# Editing a minibinder for a fasciclin-repeat protein

Our target is a putative surface protein with fasciclin (FAS1) repeats from Antricoccus suffuscus.

Target sequence: MGDLMLSEAVAKFPGTTKFSAYLKLNTSLRASLDKAGKYAIFIPDDAAFAKLTPEQLATLDSDATLRDSMLTYMITAVPVDPASLKDAQQVPTVNGTSSPLTLTKSDTGLRLNAAATVVCGAITTARATIYLTDTVLFPPA

Starting binder: SDDFLKDLLDEIEEALEEIGYEEAFENFLLILDHYIEKNGGKGVSEKEIRKMFRKFLAFLEQQ

Predicted complex (target, then binder):
Amino acid sequence: MGDLMLSEAVAKFPGTTKFSAYLKLNTSLRASLDKAGKYAIFIPDDAAFAKLTPEQLATLDSDATLRDSMLTYMITAVPVDPASLKDAQQVPTVNGTSSPLTLTKSDTGLRLNAAATVVCGAITTARATIYLTDTVLFPPA
Amino acid sequence: SDDFLKDLLDEIEEALEEIGYEEAFENFLLILDHYIEKNGGKGVSEKEIRKMFRKFLAFLEQQ
Repeated sequence: MGDLMLSEAVAKFPGTTKFSAYLKLNTSLRASLDKAGKYAIFIPDDAAFAKLTPEQLATLDSDATLRDSMLTYMITAVPVDPASLKDAQQVPTVNGTSSPLTLTKSDTGLRLNAAATVVCGAITTARATIYLTDTVLFPPA
Repeated sequence: SDDFLKDLLDEIEEALEEIGYEEAFENFLLILDHYIEKNGGKGVSEKEIRKMFRKFLAFLEQQ
């Protein structure tokens, strides 16, 4: 587990079919993540994608810009350790320096932007800490 | 250039008091690579990169 490439580790989780397929389409991001420092990745599960409208899903399938924005927003540019996390801490994402995630500890677990809840994780590889979430998030416009 | 990147590396090393700065710098480069891709692979000015870098450091200092 600790020495797997991210794409291999993601493929081993049940219910990550949509995210895994979208990640495979961006070979440059996958290559960059193999060279990155330590980071967290918050993977919406297939049930999270099912909450999107058919129109939103069709756009993710056809619009590489929107898809890549979603992918990069789910990847932090710093490691995330819930034990040391300050409440409502903002962490930078790969999407850009103007697109942070806000991480909040709650009774139901770790939440992202007060909208998505971590439902599984953490699972650690050499450089990634992997979480599954119940909601697809997009960076602010 | 090499001098510019060394300046950024020295700055983050000093800001993080030598702890974990190499991993943090690699993650900044990840943000930068994505930003360059969004601009069609065209180069980004050193002034723009330093502006992004200063925002990135601000996040690190809040931890």

Every structure and outcome here is a computer prediction, and none is a laboratory measurement.

## Trial 1: M52F

We begin with M52F in the binder's third helix, where Met52 just grazes the target's Thr97. When you put it in, predicted affinity falls sharply. No reliable bound arrangement emerges, so we keep the starting binder as our working design. Perhaps a rigid ring cannot fit where flexible methionine does.

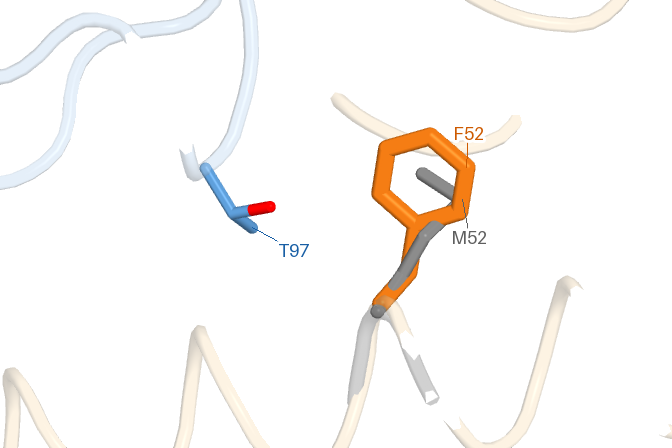
M52F near Thr97, with the old side chain gray, the new one orange and target residues blue. These views use one predicted model apiece and draw its polar contacts as dashes; the text follows the consensus of the predictions, so the two can differ.

## Trial 2: E23D

E23D shortens an acidic side chain in the binder's second helix that rests against the target's Gly37. The edit is predicted to be binding-neutral, and we leave it behind. Asp23 hardly reaches Gly37, while the binder's Leu30 picks up the target's Ala36. The Gly37 contact from this position seems to matter little.

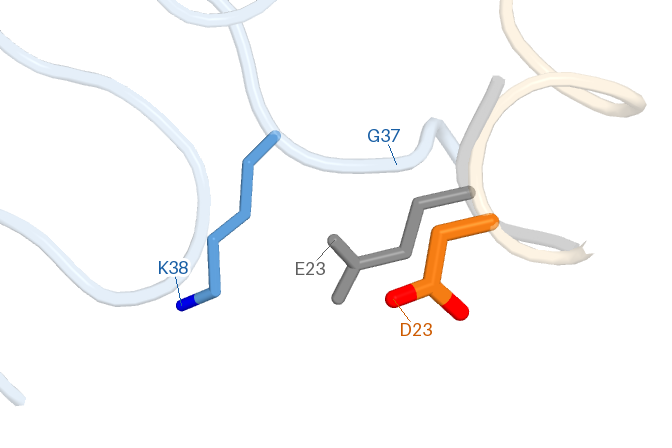
E23D beside the target's Gly37 and Lys38.

## Trial 3: F56L

Back in the third helix, F56L replaces a ring that lies against the target's Pro92. Per the model, it probably impairs recognition of the target, so Phe56 stays. The binder can no longer be placed with confidence. Aromatic rings often stack well on proline, and leucine may be a poor stand-in.

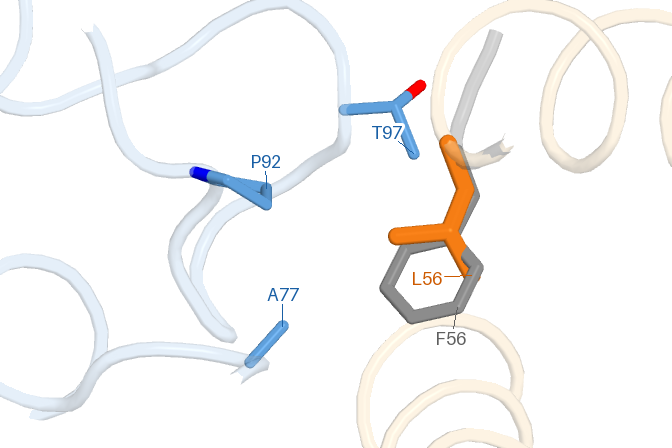
F56L with the target's Ala77, Pro92 and Thr97.

## Trial 4: N27W

Now take N27W, in the second helix. Asn27 hydrogen-bonds to the target's backbone at Gly37, Lys38 and Ala77. The binder carrying this edit falls far short of the working design in predicted binding, and we drop it. Its placement is uncertain, but tryptophan is probably too bulky here and cannot reproduce the bonds of a small amide.

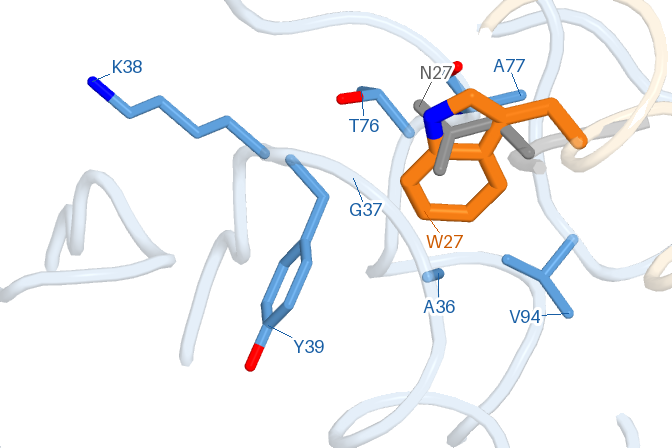
N27W among target residues including Gly37, Lys38 and Ala77.

## Trial 5: L30I, M52H, L60M and Q63N

These edits arrive together. The binder's Leu30 sits against the target's Ser32 and Val94, Met52 brushes Thr97, Leu60 brushes Val78, and the backbone of the terminal Gln63 bonds to Lys86. When you put in all four, predicted affinity falls, so none is kept. With no dependable complex to inspect, we cannot single out a cause.

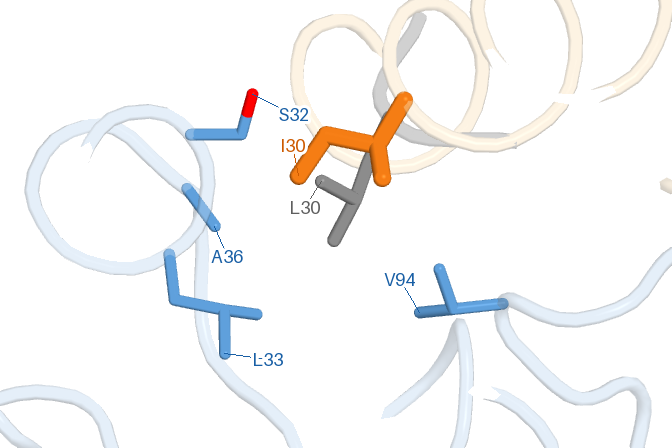
L30I with the target's Ser32, Leu33, Ala36 and Val94.

## Trial 6: I31V, E37N, M52S and Q63S

The binder's Ile31, in the second helix, nestles against the target's Ala77, Val94, Gly96 and Thr97. Glu37 and Met52 skim the target's Ser28 and Thr97, respectively, and Gln63 bonds to Lys86. This set is a predicted loss for binding and is discarded. The binder finds no convincing position. Valine may underfill the Ile31 site, though the other edits could equally be responsible.

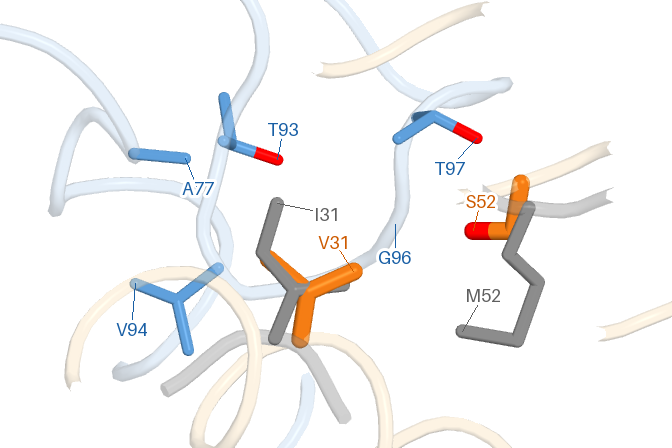
I31V and M52S near the target's Ala77, Val94, Gly96 and Thr97.

## Trial 7: H34F

Further along the second helix, H34F replaces a histidine that touches the target's Thr72, Val94 and Asn95. Per the model, it probably enhances recognition, and it enters the working design.

Phe34 meets the target's Asp68, Thr72 and Asn95, and its larger, less polar ring may cover this patch better. There are apparent costs: the binder's Glu37 now lies near the like-charged Asp68, Phe56 slips off Pro92, and Gln62 loses its backbone bond to Lys86.

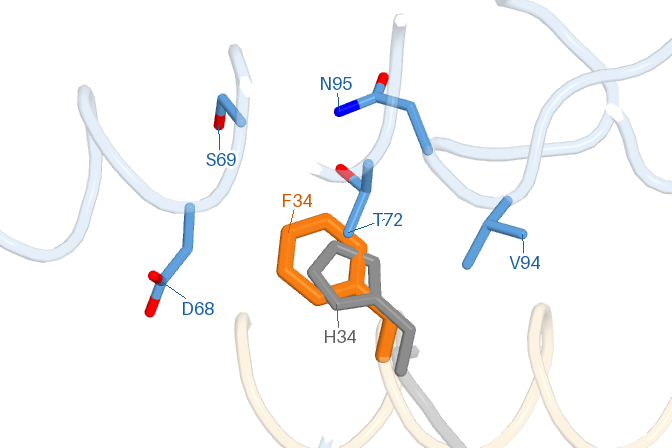
H34F with the target's Asp68, Thr72, Val94 and Asn95.

## Trial 8: F56Y

F56Y adds a hydroxyl to a binder ring that now only grazes the target's Ala77 and Thr97. Here we have a binder predicted to outperform the working design, so we carry the edit forward. Tyr56 hydrogen-bonds to the backbone of Ala77 and presses against both Ala77 and Pro92. The hydroxyl plausibly anchors the ring where it can lie on the proline.

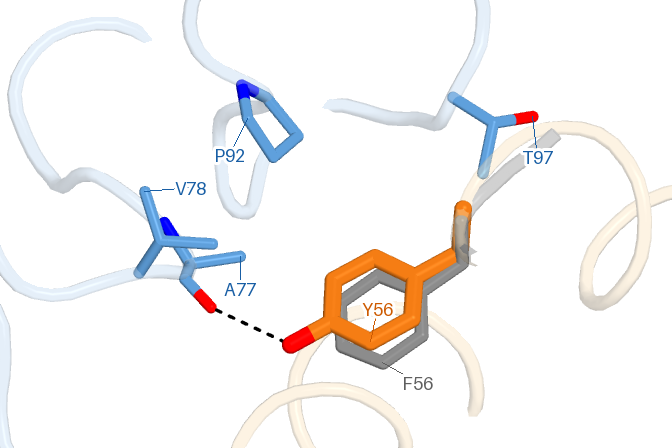
F56Y with the target's Ala77, Val78, Pro92 and Thr97.

## Trial 9: E23D, N27Q, F34Y and F59Y

Going in, the binder's Glu23 skims the target's Gly37, and Asn27 holds its backbone bonds. Phe34 covers Asp68, Thr72 and Asn95, while Phe59, in the third helix, covers Pro92 and Pro100. When you make these edits together, predicted affinity drops steeply, and the working design stands.

Both new tyrosines add contacts: Tyr34 reaches Val94, and Tyr59 reaches Gln90 and bonds to the Thr97 backbone. But Asp23 has no lasting partner, Ile31 leaves Val94, and Tyr56 stops packing against Ala77. Gln27 retains only the bond to the target's Lys38. Its extra length is a reasonable suspect, although this trial does not isolate it.

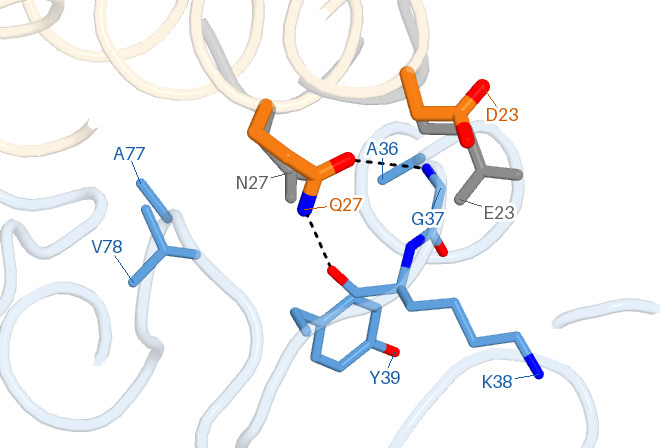
N27Q and E23D near the target's Gly37, Lys38 and Ala77.

## Trial 10: I31M

I31M puts an unbranched chain where the binder's isoleucine meets the target's Ala77, Val94, Gly96 and Thr97. It is a predicted loss for binding, so Ile31 remains. Met31 misses Gly96, although the binder's Tyr56 gains Val78. The compact branch of isoleucine probably fits this surface more snugly.

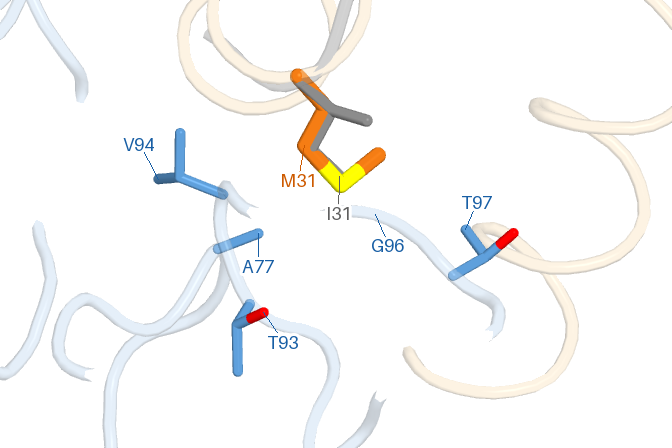
I31M with the target's Ala77, Val94, Gly96 and Thr97.

## Trial 11: F34H

F34H restores the binder's original histidine, replacing the ring on the target's Asp68, Thr72 and Asn95. Per the model, this probably weakens recognition, and we keep Phe34. Histidine regains Val94 but gives up Asp68. That mirrors trial 7 and again suggests a preference for the larger ring.

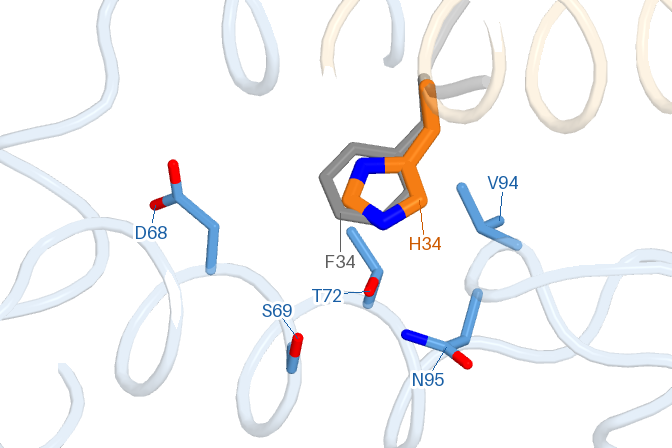
F34H with the target's Asp68, Thr72, Val94 and Asn95.

## Trial 12: E37K

E37K reverses the charge of the binder's Glu37, which sits close to the target's acidic Asp68. This version matches the working design in predicted binding and is not adopted. Lys37 removes the pairing of like charges and hydrogen-bonds to the target's Ser28. Perhaps water already screens the repulsion, leaving little to gain.

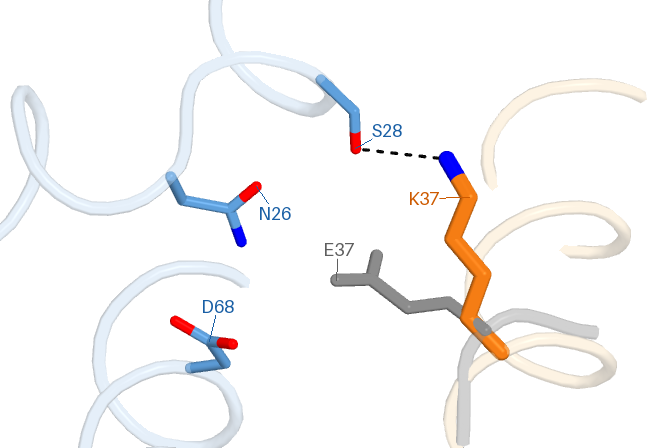
E37K with the target's Asn26, Ser28 and Asp68.

## Trial 13: F34M

F34M trades the binder's ring on the target's Asp68, Thr72 and Asn95 for a flexible chain. When you put it in, predicted affinity plunges, so Phe34 stays.

Met34 touches the target's Leu29, Thr72 and Val94, abandoning Asp68 and Asn95. Elsewhere, the binder's Glu23 settles onto Gly37 and Tyr56 loses its packing against Ala77. Being hydrophobic is apparently not enough here: the patch seems to want a flat ring.

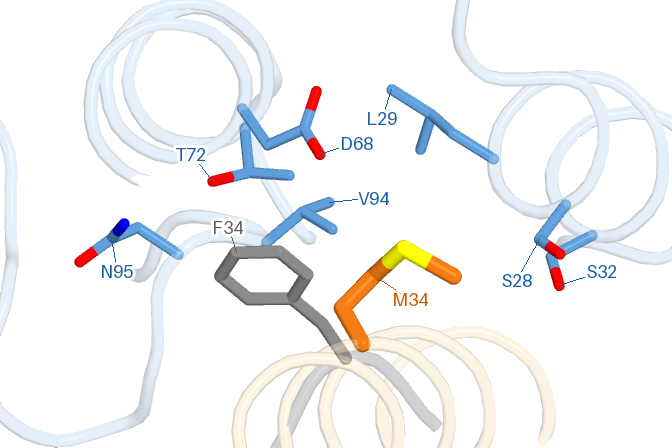
F34M among target residues including Leu29, Asp68, Thr72, Val94 and Asn95.

## Trial 14: K55E

In the third helix, K55E replaces a lysine that leans on the target's Thr97 and hydrogen-bonds to Ser98. It is binding-neutral in the prediction, and we retain Lys55. Glu55 still leans on Thr97 and now bonds to it instead. These partners are uncharged hydroxyls, which may explain why either charge serves.

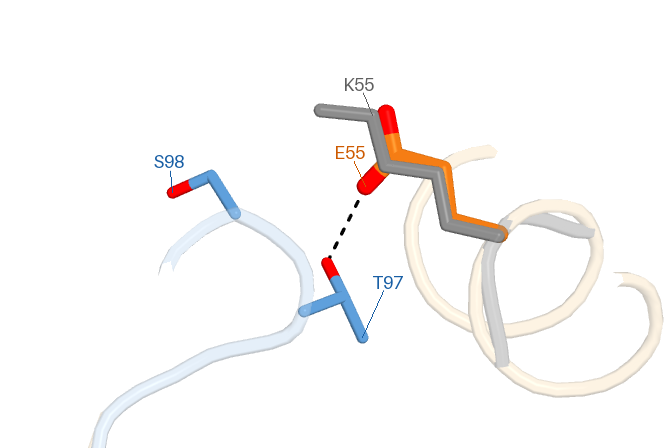
K55E with the target's Thr97 and Ser98.

## Trial 15: Q63T

Q63T changes the binder's terminal residue, which at this point only brushes the target's Gln89. Per the model, it probably impairs recognition, so we keep Gln63. Thr63 brushes Gln89 too, and the binder's Glu23 gains contact with Gly37. The contacts do not explain this loss.

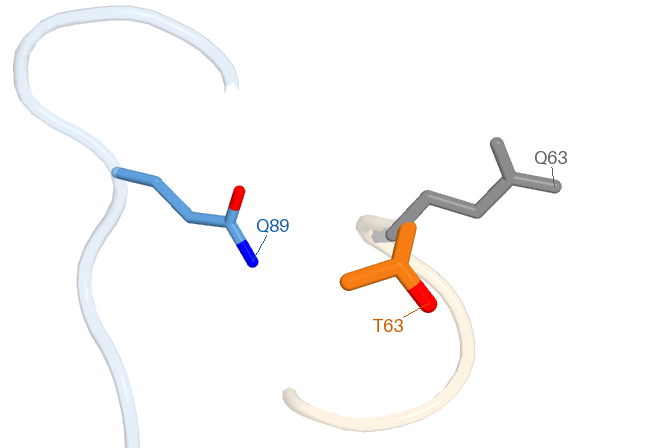
Q63T beside the target's Gln89.

## Trial 16: N27S, L30G, Y56F and L60F

The binder's Asn27 bonds to the target's backbone, and Leu30 spans Ser32, Leu33, Ala36 and Val94. Tyr56 engages Ala77 and Pro92, while Leu60 skims Val78. Carrying all four edits, the binder badly underperforms the working design in predicted binding, and we set it aside.

No trustworthy complex forms. Losing an amide, a hydrophobic side chain and a hydroxyl at once could remove several supports, and glycine can loosen a helix, but we cannot apportion the damage.

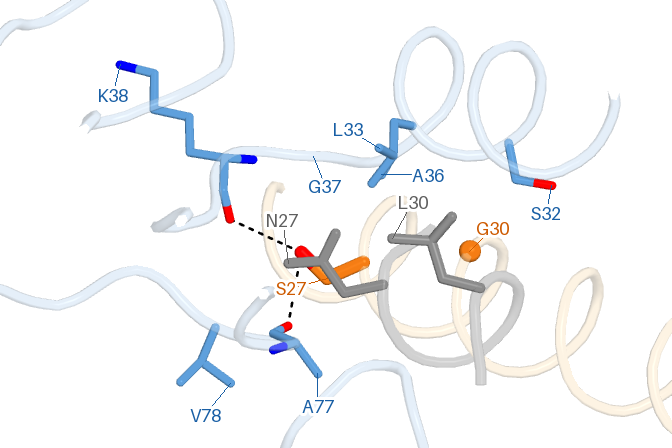
N27S and L30G near target residues including Ser32, Leu33, Gly37, Lys38 and Ala77.

## Trial 17: I19N, F34Y, F59M and Q62A

Ile19, in the binder's first helix, has no lasting target contact. Phe34 covers the target's Asp68, Thr72 and Asn95, Phe59 covers Pro92 and Pro100, and Gln62 grazes Lys86 and Gln90. When you put these edits in, predicted affinity rises, and all four join the working design.

Asn19 stays clear of the target, Tyr34 adds Val94, and Met59 lies on Pro92 and Thr97. The backbones of Ala62 and Gln63 bond to Lys86, and Gln63 also bonds to the Gln90 backbone, though Tyr56 packs less against Ala77. A better-seated tail may help, but no single edit earns the credit. Remember that F34Y also appears in the losing set of trial 9.

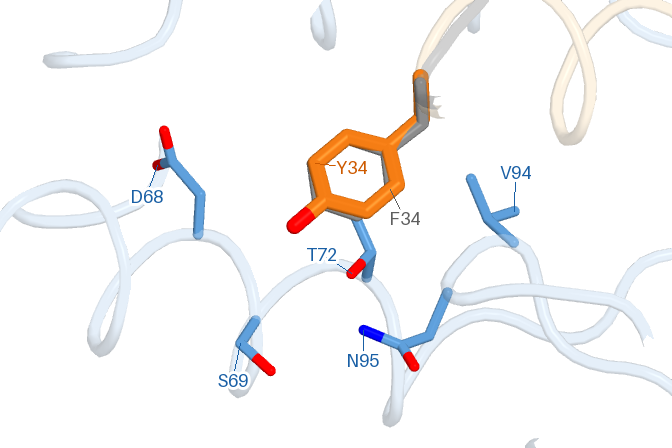
F34Y with the target's Asp68, Thr72, Val94 and Asn95.

## Trial 18: I31M

We revisit I31M in this new setting, where the binder's Ile31 still meets the target's Ala77, Val94, Gly96 and Thr97. The edit is a predicted loss for binding and is left out. This time Met31 keeps Gly96 but misses Val94, and the binder's Leu30 loses Ala36. In both settings, methionine seems unable to cover the whole patch.

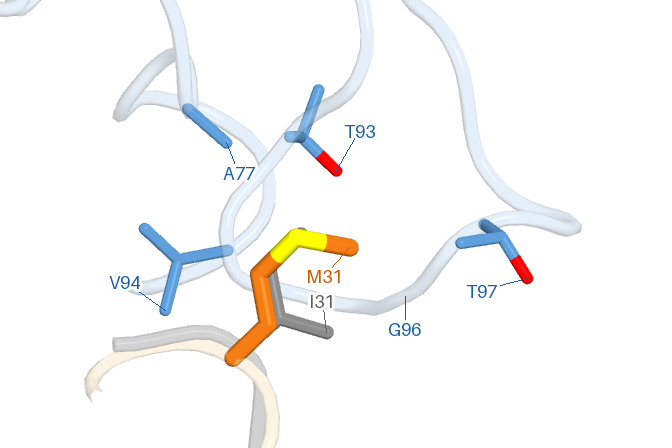
I31M with the target's Ala77, Val94, Gly96 and Thr97.

## What this target wants

Our best design is the one from trial 17, carrying I19N, H34Y, F56Y, F59M and Q62A relative to the start. Its interface is confidently modelled, and its predicted binding is far better than that of the starting binder.

Final binder: SDDFLKDLLDEIEEALEENGYEEAFENFLLILDYYIEKNGGKGVSEKEIRKMFRKYLAMLEAQ

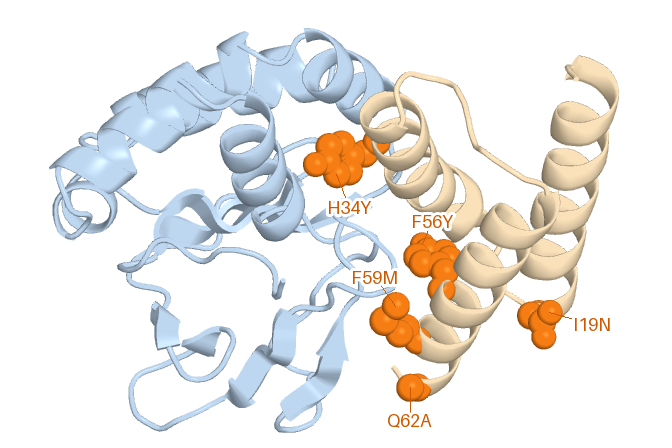
The whole final complex, with the target pale blue, the binder pale orange and side chains that differ from the start as orange spheres.

So what do the predictions favor? On the binder's second helix, they favor asparagine at 27, a short amide that bonds to the target's backbone at Gly37, Lys38 and Ala77. They favor isoleucine at 31, against Ala77, Val94, Gly96 and Thr97, and phenylalanine or tyrosine at 34, over Asp68, Thr72 and Asn95. Leu30 supplies hydrophobic packing alongside, though it is never tested alone.

On the third helix, they favor tyrosine at 56, with its ring on the target's Pro92 and its hydroxyl at the Ala77 backbone. Methionine at 59 and alanine at 62 have support only as part of a group, and glutamine is preferred to threonine at 63. Binder positions 37 and 55 tolerate either charge, and 23 accepts either acid.

Finally, the predictions argue against tryptophan at binder position 27, methionine at 31, histidine or methionine at 34, phenylalanine at 52 and leucine at 56. Above all, they favor side chains shaped to fit each patch, with short-range hydrogen bonds to the target's exposed backbone holding them in place.